Researcher: The target is a DUF3168 domain-containing protein from Streptomyces.

Target sequence: MPDPVSKSPLLPLQKALYERLRASLSVPVYDFVPEPVRGNYVVLGEAVERPDNVHGAYGSDIQHTFHVVVDRAGFSAALAIVDEISQALDHQPESLAPEGHSIVSVRRELTQTFRDQDPRYRHALVRYRIVTAQNGGAAG

Starting minibinder: MSLEEYLRLAESAVREVARAGEQDLERVMFSARESLARSGRFKAGRFPARGPASPEVQEDRRRKLVEVIEANIREVRAAQ

Backbone model:
């Protein structure tokens, strides 16, 4: 019988993150921003995956970013949404159910605020570190 | 957004994208894309594709984003 094939978790993880955040956040969540968009929102950012095979399983160590955009001066609204993301994801691997993979850990790694070139807007970038294991168990 | 305001925005955006360090590049490119799209004077379809990113892929995206913004600035100025 052929061994299970290693599969990247990136697509099912993106879907799981989208669904979790859409259900949890007070603002719209996009995987890309259609134009024009106004108001406050979150956009799924980019992912970096590194193989991380442990304990006899195919696995990945993933950095995934999220962009918070708010249509108001000052950072308080952006930071409030950062807290919503933390309440939805931080240290809650059970909150995500990517198809074909289990989540070993989910942790916030970085938050960075910055100004938009339009003075009415503020941003926060949040990065999460997510460790996954492929179901079916056969790394090697 | 007025033409003059747009040109200032676009020139600032291309400068920031071109000079961004590797650890800042995603956020700088995201902000440039968002502000240009909001202006009403830049078609988002011209932006480079998104997706999983190695440092090499991100450098290619930086170069392409700079190129499309600069081309748009030239187009806008030629139409004056």

Modeller: Every structure and outcome here is a computational prediction, not a measurement.

Researcher: Round 1 changes the binder's E to A at position 26 and R to P at 38, both in helix 2. E26 hydrogen-bonds to target T65, H67 and the E46 backbone; R38 salt-bridges target D116 and rests against Y121.

Modeller: This scores far below the starting sequence, with no reliable placement on the target. Alanine cannot make those bonds and proline probably distorts the helix, so either change could be responsible.

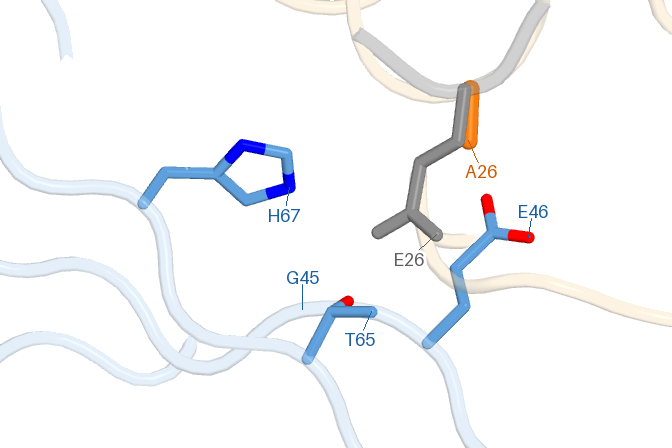
E26A overlaid on the earlier pose near target E46, T65 and H67, with the old side chain gray, the new orange and target residues blue. These views use one predicted model apiece and draw its polar contacts as dashes; the description keeps to bonds found in a majority of the models.

Researcher: What about S to A at 31 and A to N at loop position 53? S31 grazes target F114, D116 and H123; A53 grazes target E46, A47 and V48.

Modeller: The pair scores above the start and becomes the parent sequence. N53 settles against target A47 and V48, while A31 stays peripheral and binder S35 loses its hydrogen bond to target Q117. The added packing may help, though neither change is isolated.

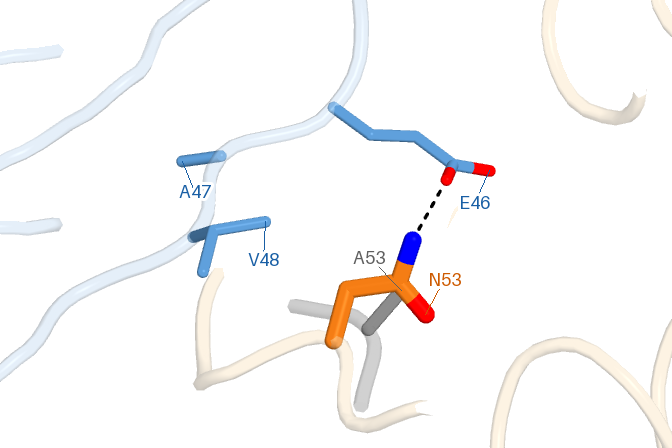
A53N beside target E46, A47 and V48.

Researcher: Round 3 changes E to R at 26 and E to L at 34. E26 has its original bonds, and E34 hydrogen-bonds to target Y41.

Modeller: It scores below the parent sequence. The binder shifts, L34 meets target V33, V43, H67 and H123, and R26 only brushes target E46 and V48. Losing E26's hydrogen bonds may outweigh relieving its repulsion with target E46.

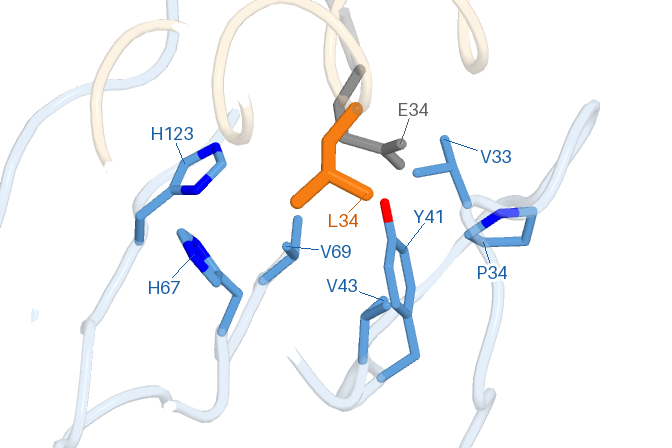
E34L among target V33, Y41, V43, H67 and H123.

Researcher: And R to H at 33 with N to A at 53? R33, in helix 2, has no stable contact; N53 lies against target A47 and V48.

Modeller: That scores far below the parent sequence, and no dependable complex emerges. Lost N53 packing may contribute, but hardly explains so large a drop.

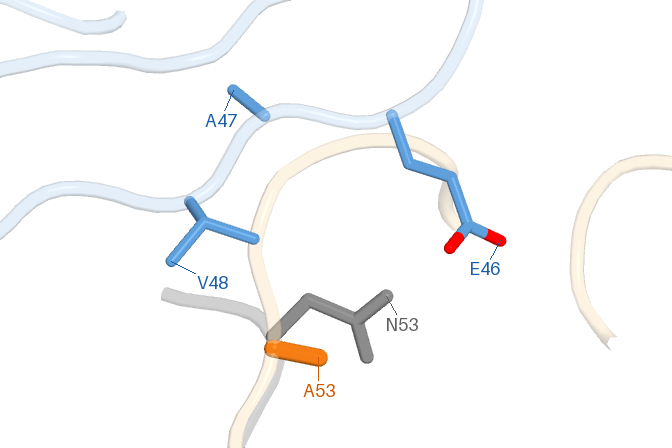
N53A overlaid on the earlier pose near target E46, A47 and V48.

Researcher: Round 5 pairs R to H at 33 with R to W at loop position 50, where arginine skims target Q14.

Modeller: The variant scores far below the parent sequence, its placement uncertain. These sparse contacts don't explain why.

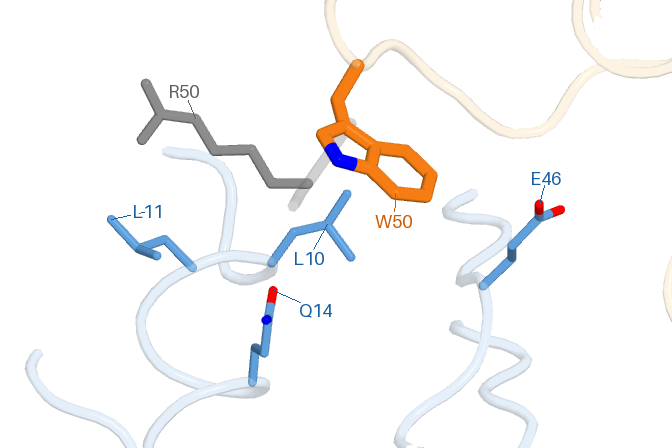
R50W overlaid on the earlier pose near target L10, L11 and Q14.

Researcher: How about Q to N at 23 and F to L at 30, in helix 2? Q23 has no steady partner; F30 nestles among target V43, H67, V69 and H123.

Modeller: Together they score far below the parent sequence, without a convincing docking arrangement. Leucine is hydrophobic too, but may not fill the space an aromatic ring does.

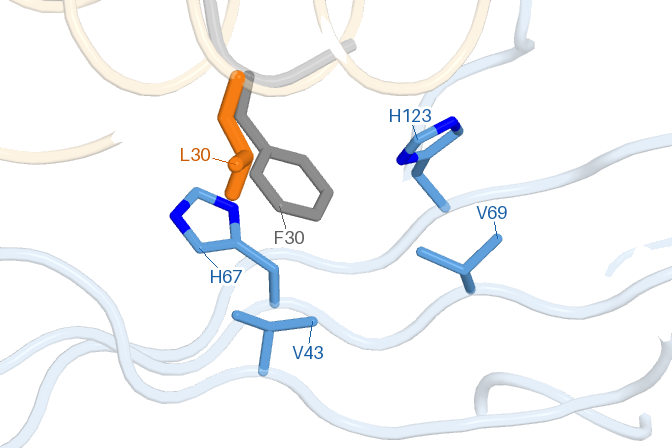
F30L overlaid on the earlier pose among target V43, H67, V69 and H123.

Researcher: Round 7 changes F to N at 30, in that same patch, and R to Q at 50, near target Q14.

Modeller: It scores far below the parent sequence and cannot be placed reliably. A small polar amide probably suits the target's valines poorly, although Q50 may contribute.

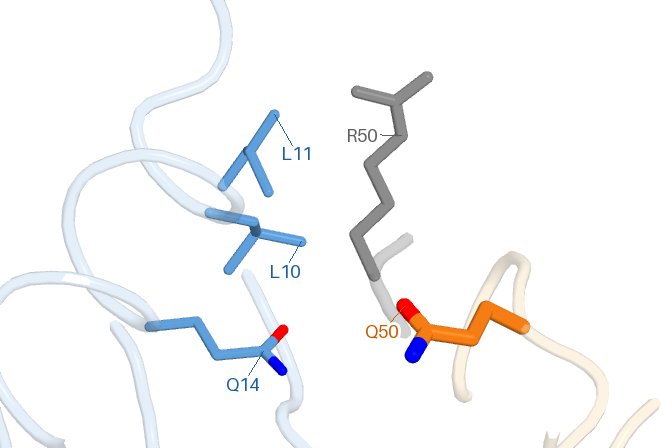
R50Q overlaid on the earlier pose near target L10, L11 and Q14.

Researcher: What of Q to W at 23 and R to M at 38? Only R38 has steady contacts, with target D116 and Y121.

Modeller: These score far below the parent sequence, leaving the complex unresolved. Methionine, like proline, cannot form the salt bridge, which suggests the charge matters, but neither is tested alone.

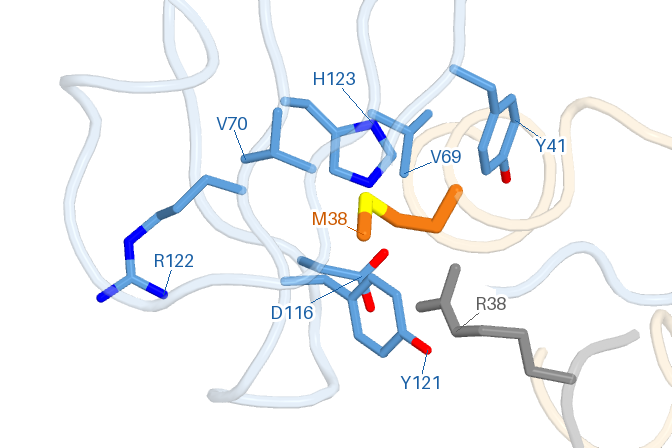
R38M overlaid on the earlier pose near target D116 and Y121.

Researcher: Round 9 changes A to E at 18, a helix 1 position without steady contact, and E to A at 34, the partner of target Y41.

Modeller: This scores above the parent sequence and replaces it. E18 stays unengaged, and A34 lightly touches target V33, Y41 and H123. Binder F30 now reaches target V33, and binder A37 meets target E35. A smaller side chain at 34 may let the helix approach this target loop, though E18 could also help.

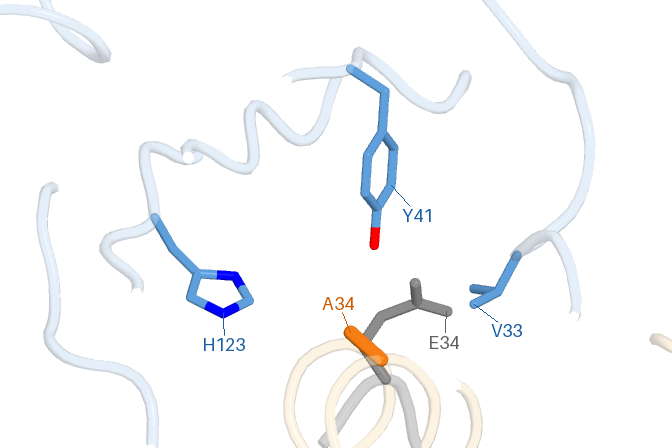
E34A beside target V33, Y41 and H123.

Researcher: Round 10 repeats R to H at 33 and N to A at 53. Now R33 brushes target V33, while N53 hydrogen-bonds to target E46 and, backbone to backbone, A47.

Modeller: The pair scores above the parent sequence and is carried forward. H33 lies against target V33 and hydrogen-bonds to E35; A53 keeps the backbone bond and contacts target E46. Binder G45 gains a backbone bond to target E35, and binder R46 a salt bridge to target D31. The reversal from round 4 shows that context matters: perhaps A34 lets histidine reach its partners.

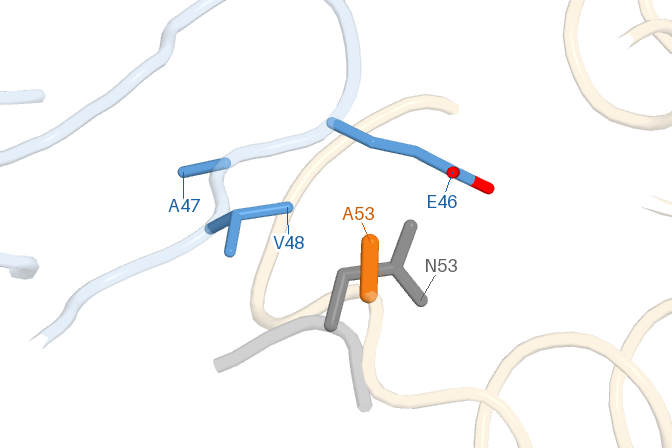
N53A beside target E46, A47 and V48.

Researcher: What about A to S at 13 and R to W at 50? A13, in helix 1, has no regular partner; R50 now contacts target Q14 and G45 and salt-bridges D31.

Modeller: They score below the parent sequence. S13 hydrogen-bonds to target Q117, and W50's backbone to target E46 and H67, while binder E26 trades target E46 for L125 and R127. Losing the D31 bridge plausibly permits this rearrangement.

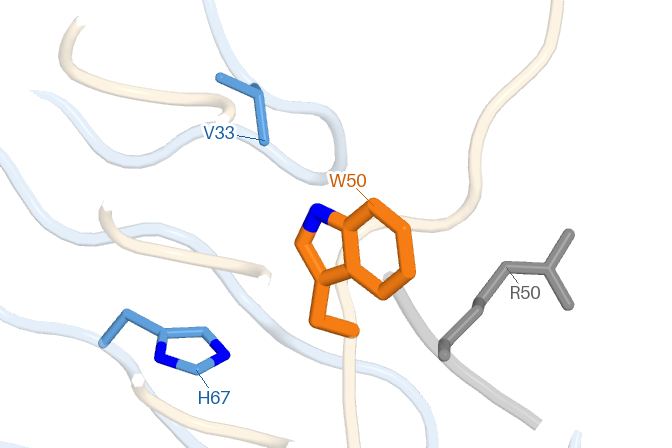
R50W near target V33 and H67, with the old binder overlaid on the new pose.

Researcher: Round 12 combines A to S at 13 with R to K at 61. R61, in helix 3, rests on target E46 and salt-bridges it.

Modeller: This scores about level with the parent sequence, which stays. S13 again bonds to target Q117 and K61 keeps the bridge, though some binder loop contacts disappear. Positive charge may suffice at 61, and the tie points toward W50 as the previous round's problem.

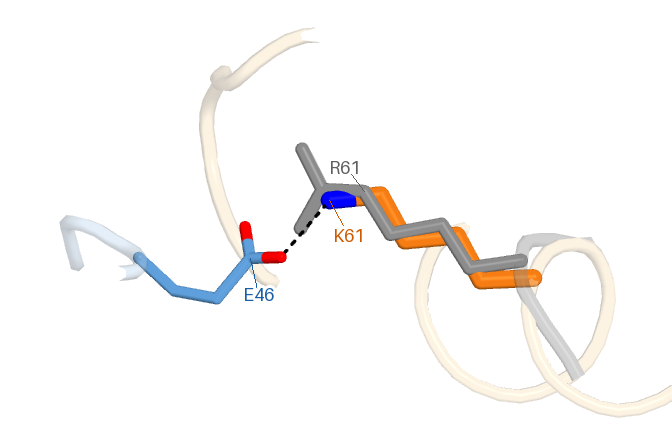
R61K beside target E46.

Researcher: And A to G at loop position 44 with R to W at 50? A44's backbone bonds to target E35; R50 bridges to target D31.

Modeller: That scores below the parent sequence. W50 lies against target L11, Q14, D31 and G45, but binder positions 44 and 45 both release target E35. Aromatic packing apparently cannot offset the missing charge and a more flexible loop.

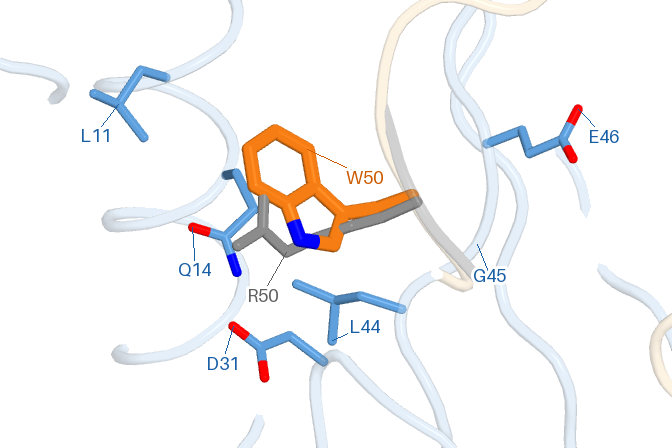
R50W among target L11, Q14, D31 and G45.

Researcher: Round 14 changes K to R at 43 and G to I at 45. K43 grazes target E35, which binder G45 holds through its backbone.

Modeller: The result scores below the parent sequence. Neither new residue keeps steady contact, and binder R46 loses its bridge to target D31. Branched isoleucine may prevent a loop shape that glycine allows.

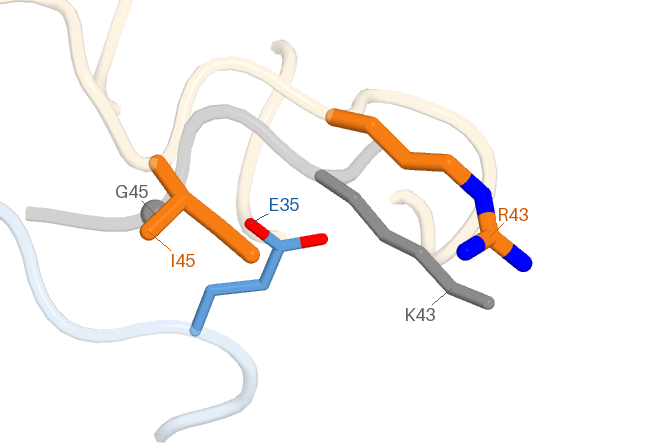
G45I and K43R near target E35.

Researcher: How do A to K at 49 and R to I at 61 fare? Both old residues hold target E46, A49 backbone to backbone and R61 by charge.

Modeller: They score below the parent sequence. Neither replacement engages the target steadily, and binder H33 and G45 lose their bonds to target E35. Unlike lysine at 61, isoleucine cannot pair with glutamate, a likely cost, although K49 may also disturb the loop.

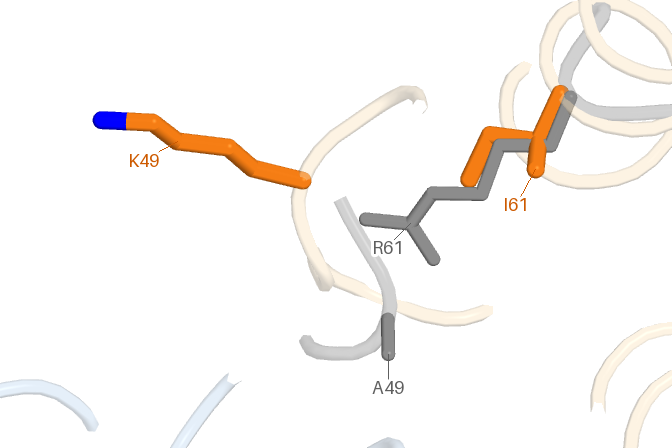
A49K and R61I, with the old binder overlaid on the new pose.

Researcher: Round 16 changes R to M at 46 and P to E at 52. R46 bridges to target D31 and touches F32; P52 sits against target L10.

Modeller: It scores below the parent sequence. M46 disengages, E52 merely brushes target A47, and binder H33 and G45 again lose their bonds to target E35. Removing a positive charge beside aspartate and adding a negative one beside leucine could both hurt.

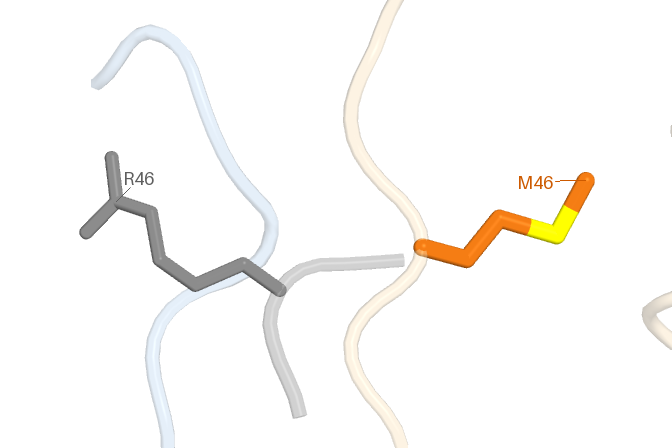
R46M, with the old binder overlaid on the new pose.

Researcher: What about H to Q at 33 and R to W at 50? H33 contacts target V33 and E35; R50 contacts target Q14, D31 and G45.

Modeller: This scores far below the parent sequence. Q33 retains only target V33, and binder G45 also releases target E35. W50 touches target D31 and L44, bonding to the D31 backbone. Weakening the hold on both acidic side chains may explain the drop.

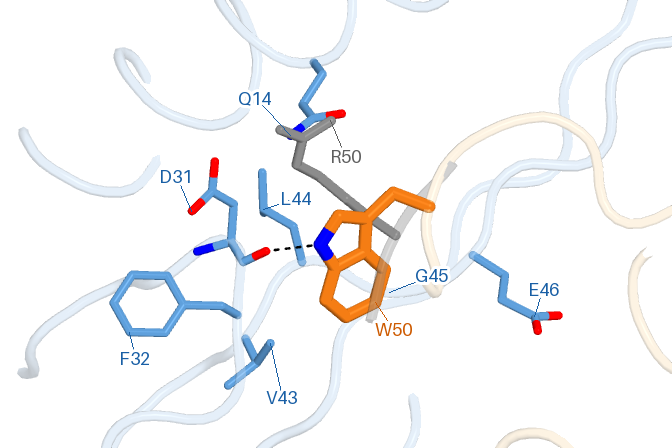
R50W near target Q14, D31, L44 and G45.

Researcher: Round 18 changes F to P at 42 and G to E at 45. F42 skims target E35, the partner of binder G45's backbone.

Modeller: The pair scores far below the parent sequence. P42 still skims target E35, but E45 has no stable contact; binder A44 loses its backbone bond and R50 its salt bridge. Proline's rigidity and glutamate's repulsion from target E35 may displace the loop.

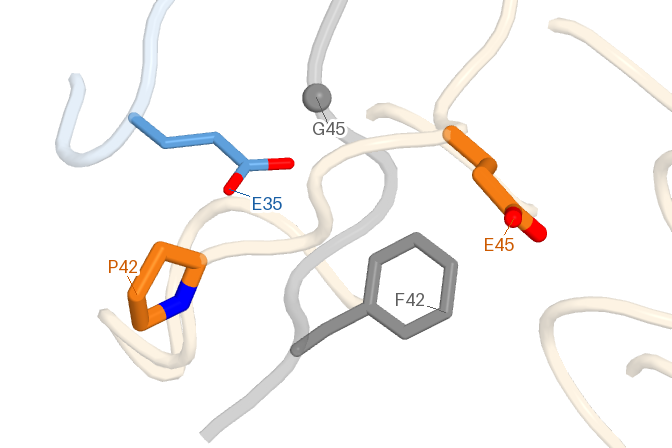
G45E and F42P near target E35, with the old binder overlaid on the new pose.

Researcher: Which design is best overall?

Modeller: The round 10 design, which scores far above the start and has a confidently predicted interface. It carries A to E at 18, S to A at 31, R to H at 33 and E to A at 34, with position 53 back to alanine.

Its sequence: MSLEEYLRLAESAVREVERAGEQDLERVMFAAHASLARSGRFKAGRFPARGPASPEVQEDRRRKLVEVIEANIREVRAAQ

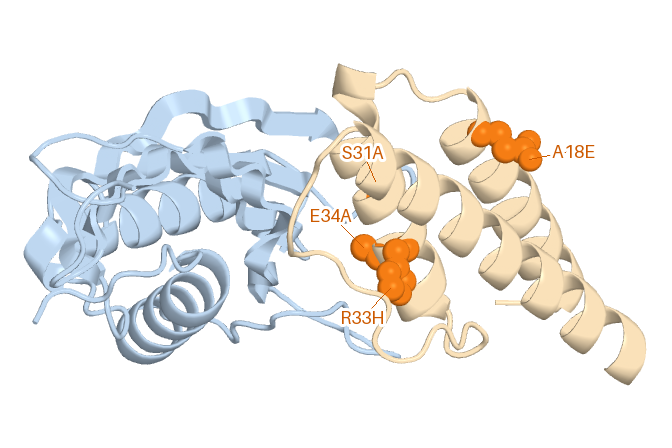
The final complex, target pale blue and binder pale orange, with side chains that differ from the start as orange spheres.

Researcher: What does this target want from a binder?

Modeller: On binder helix 2, the predictions favor aromatic F30 against the target's valines and histidines, E26 hydrogen-bonding to target T65 and H67, and positive R38 beside target D116. They also favor a small residue at 34 and, in that setting, H33 reaching target E35.

In the binder loop, they favor arginines at 46 and 50 for target D31, P52 against target L10, and small residues at 44, 45, 49, 51 and 53, whose backbones bond to target E35, E46 and A47. Binder position 61 appears to need arginine or lysine for target E46.

They disfavor shrinking F30, removing those positive charges, tryptophan at 50, and bulk or negative charge at 45. Because every change comes paired with another, each single-position preference remains an inference.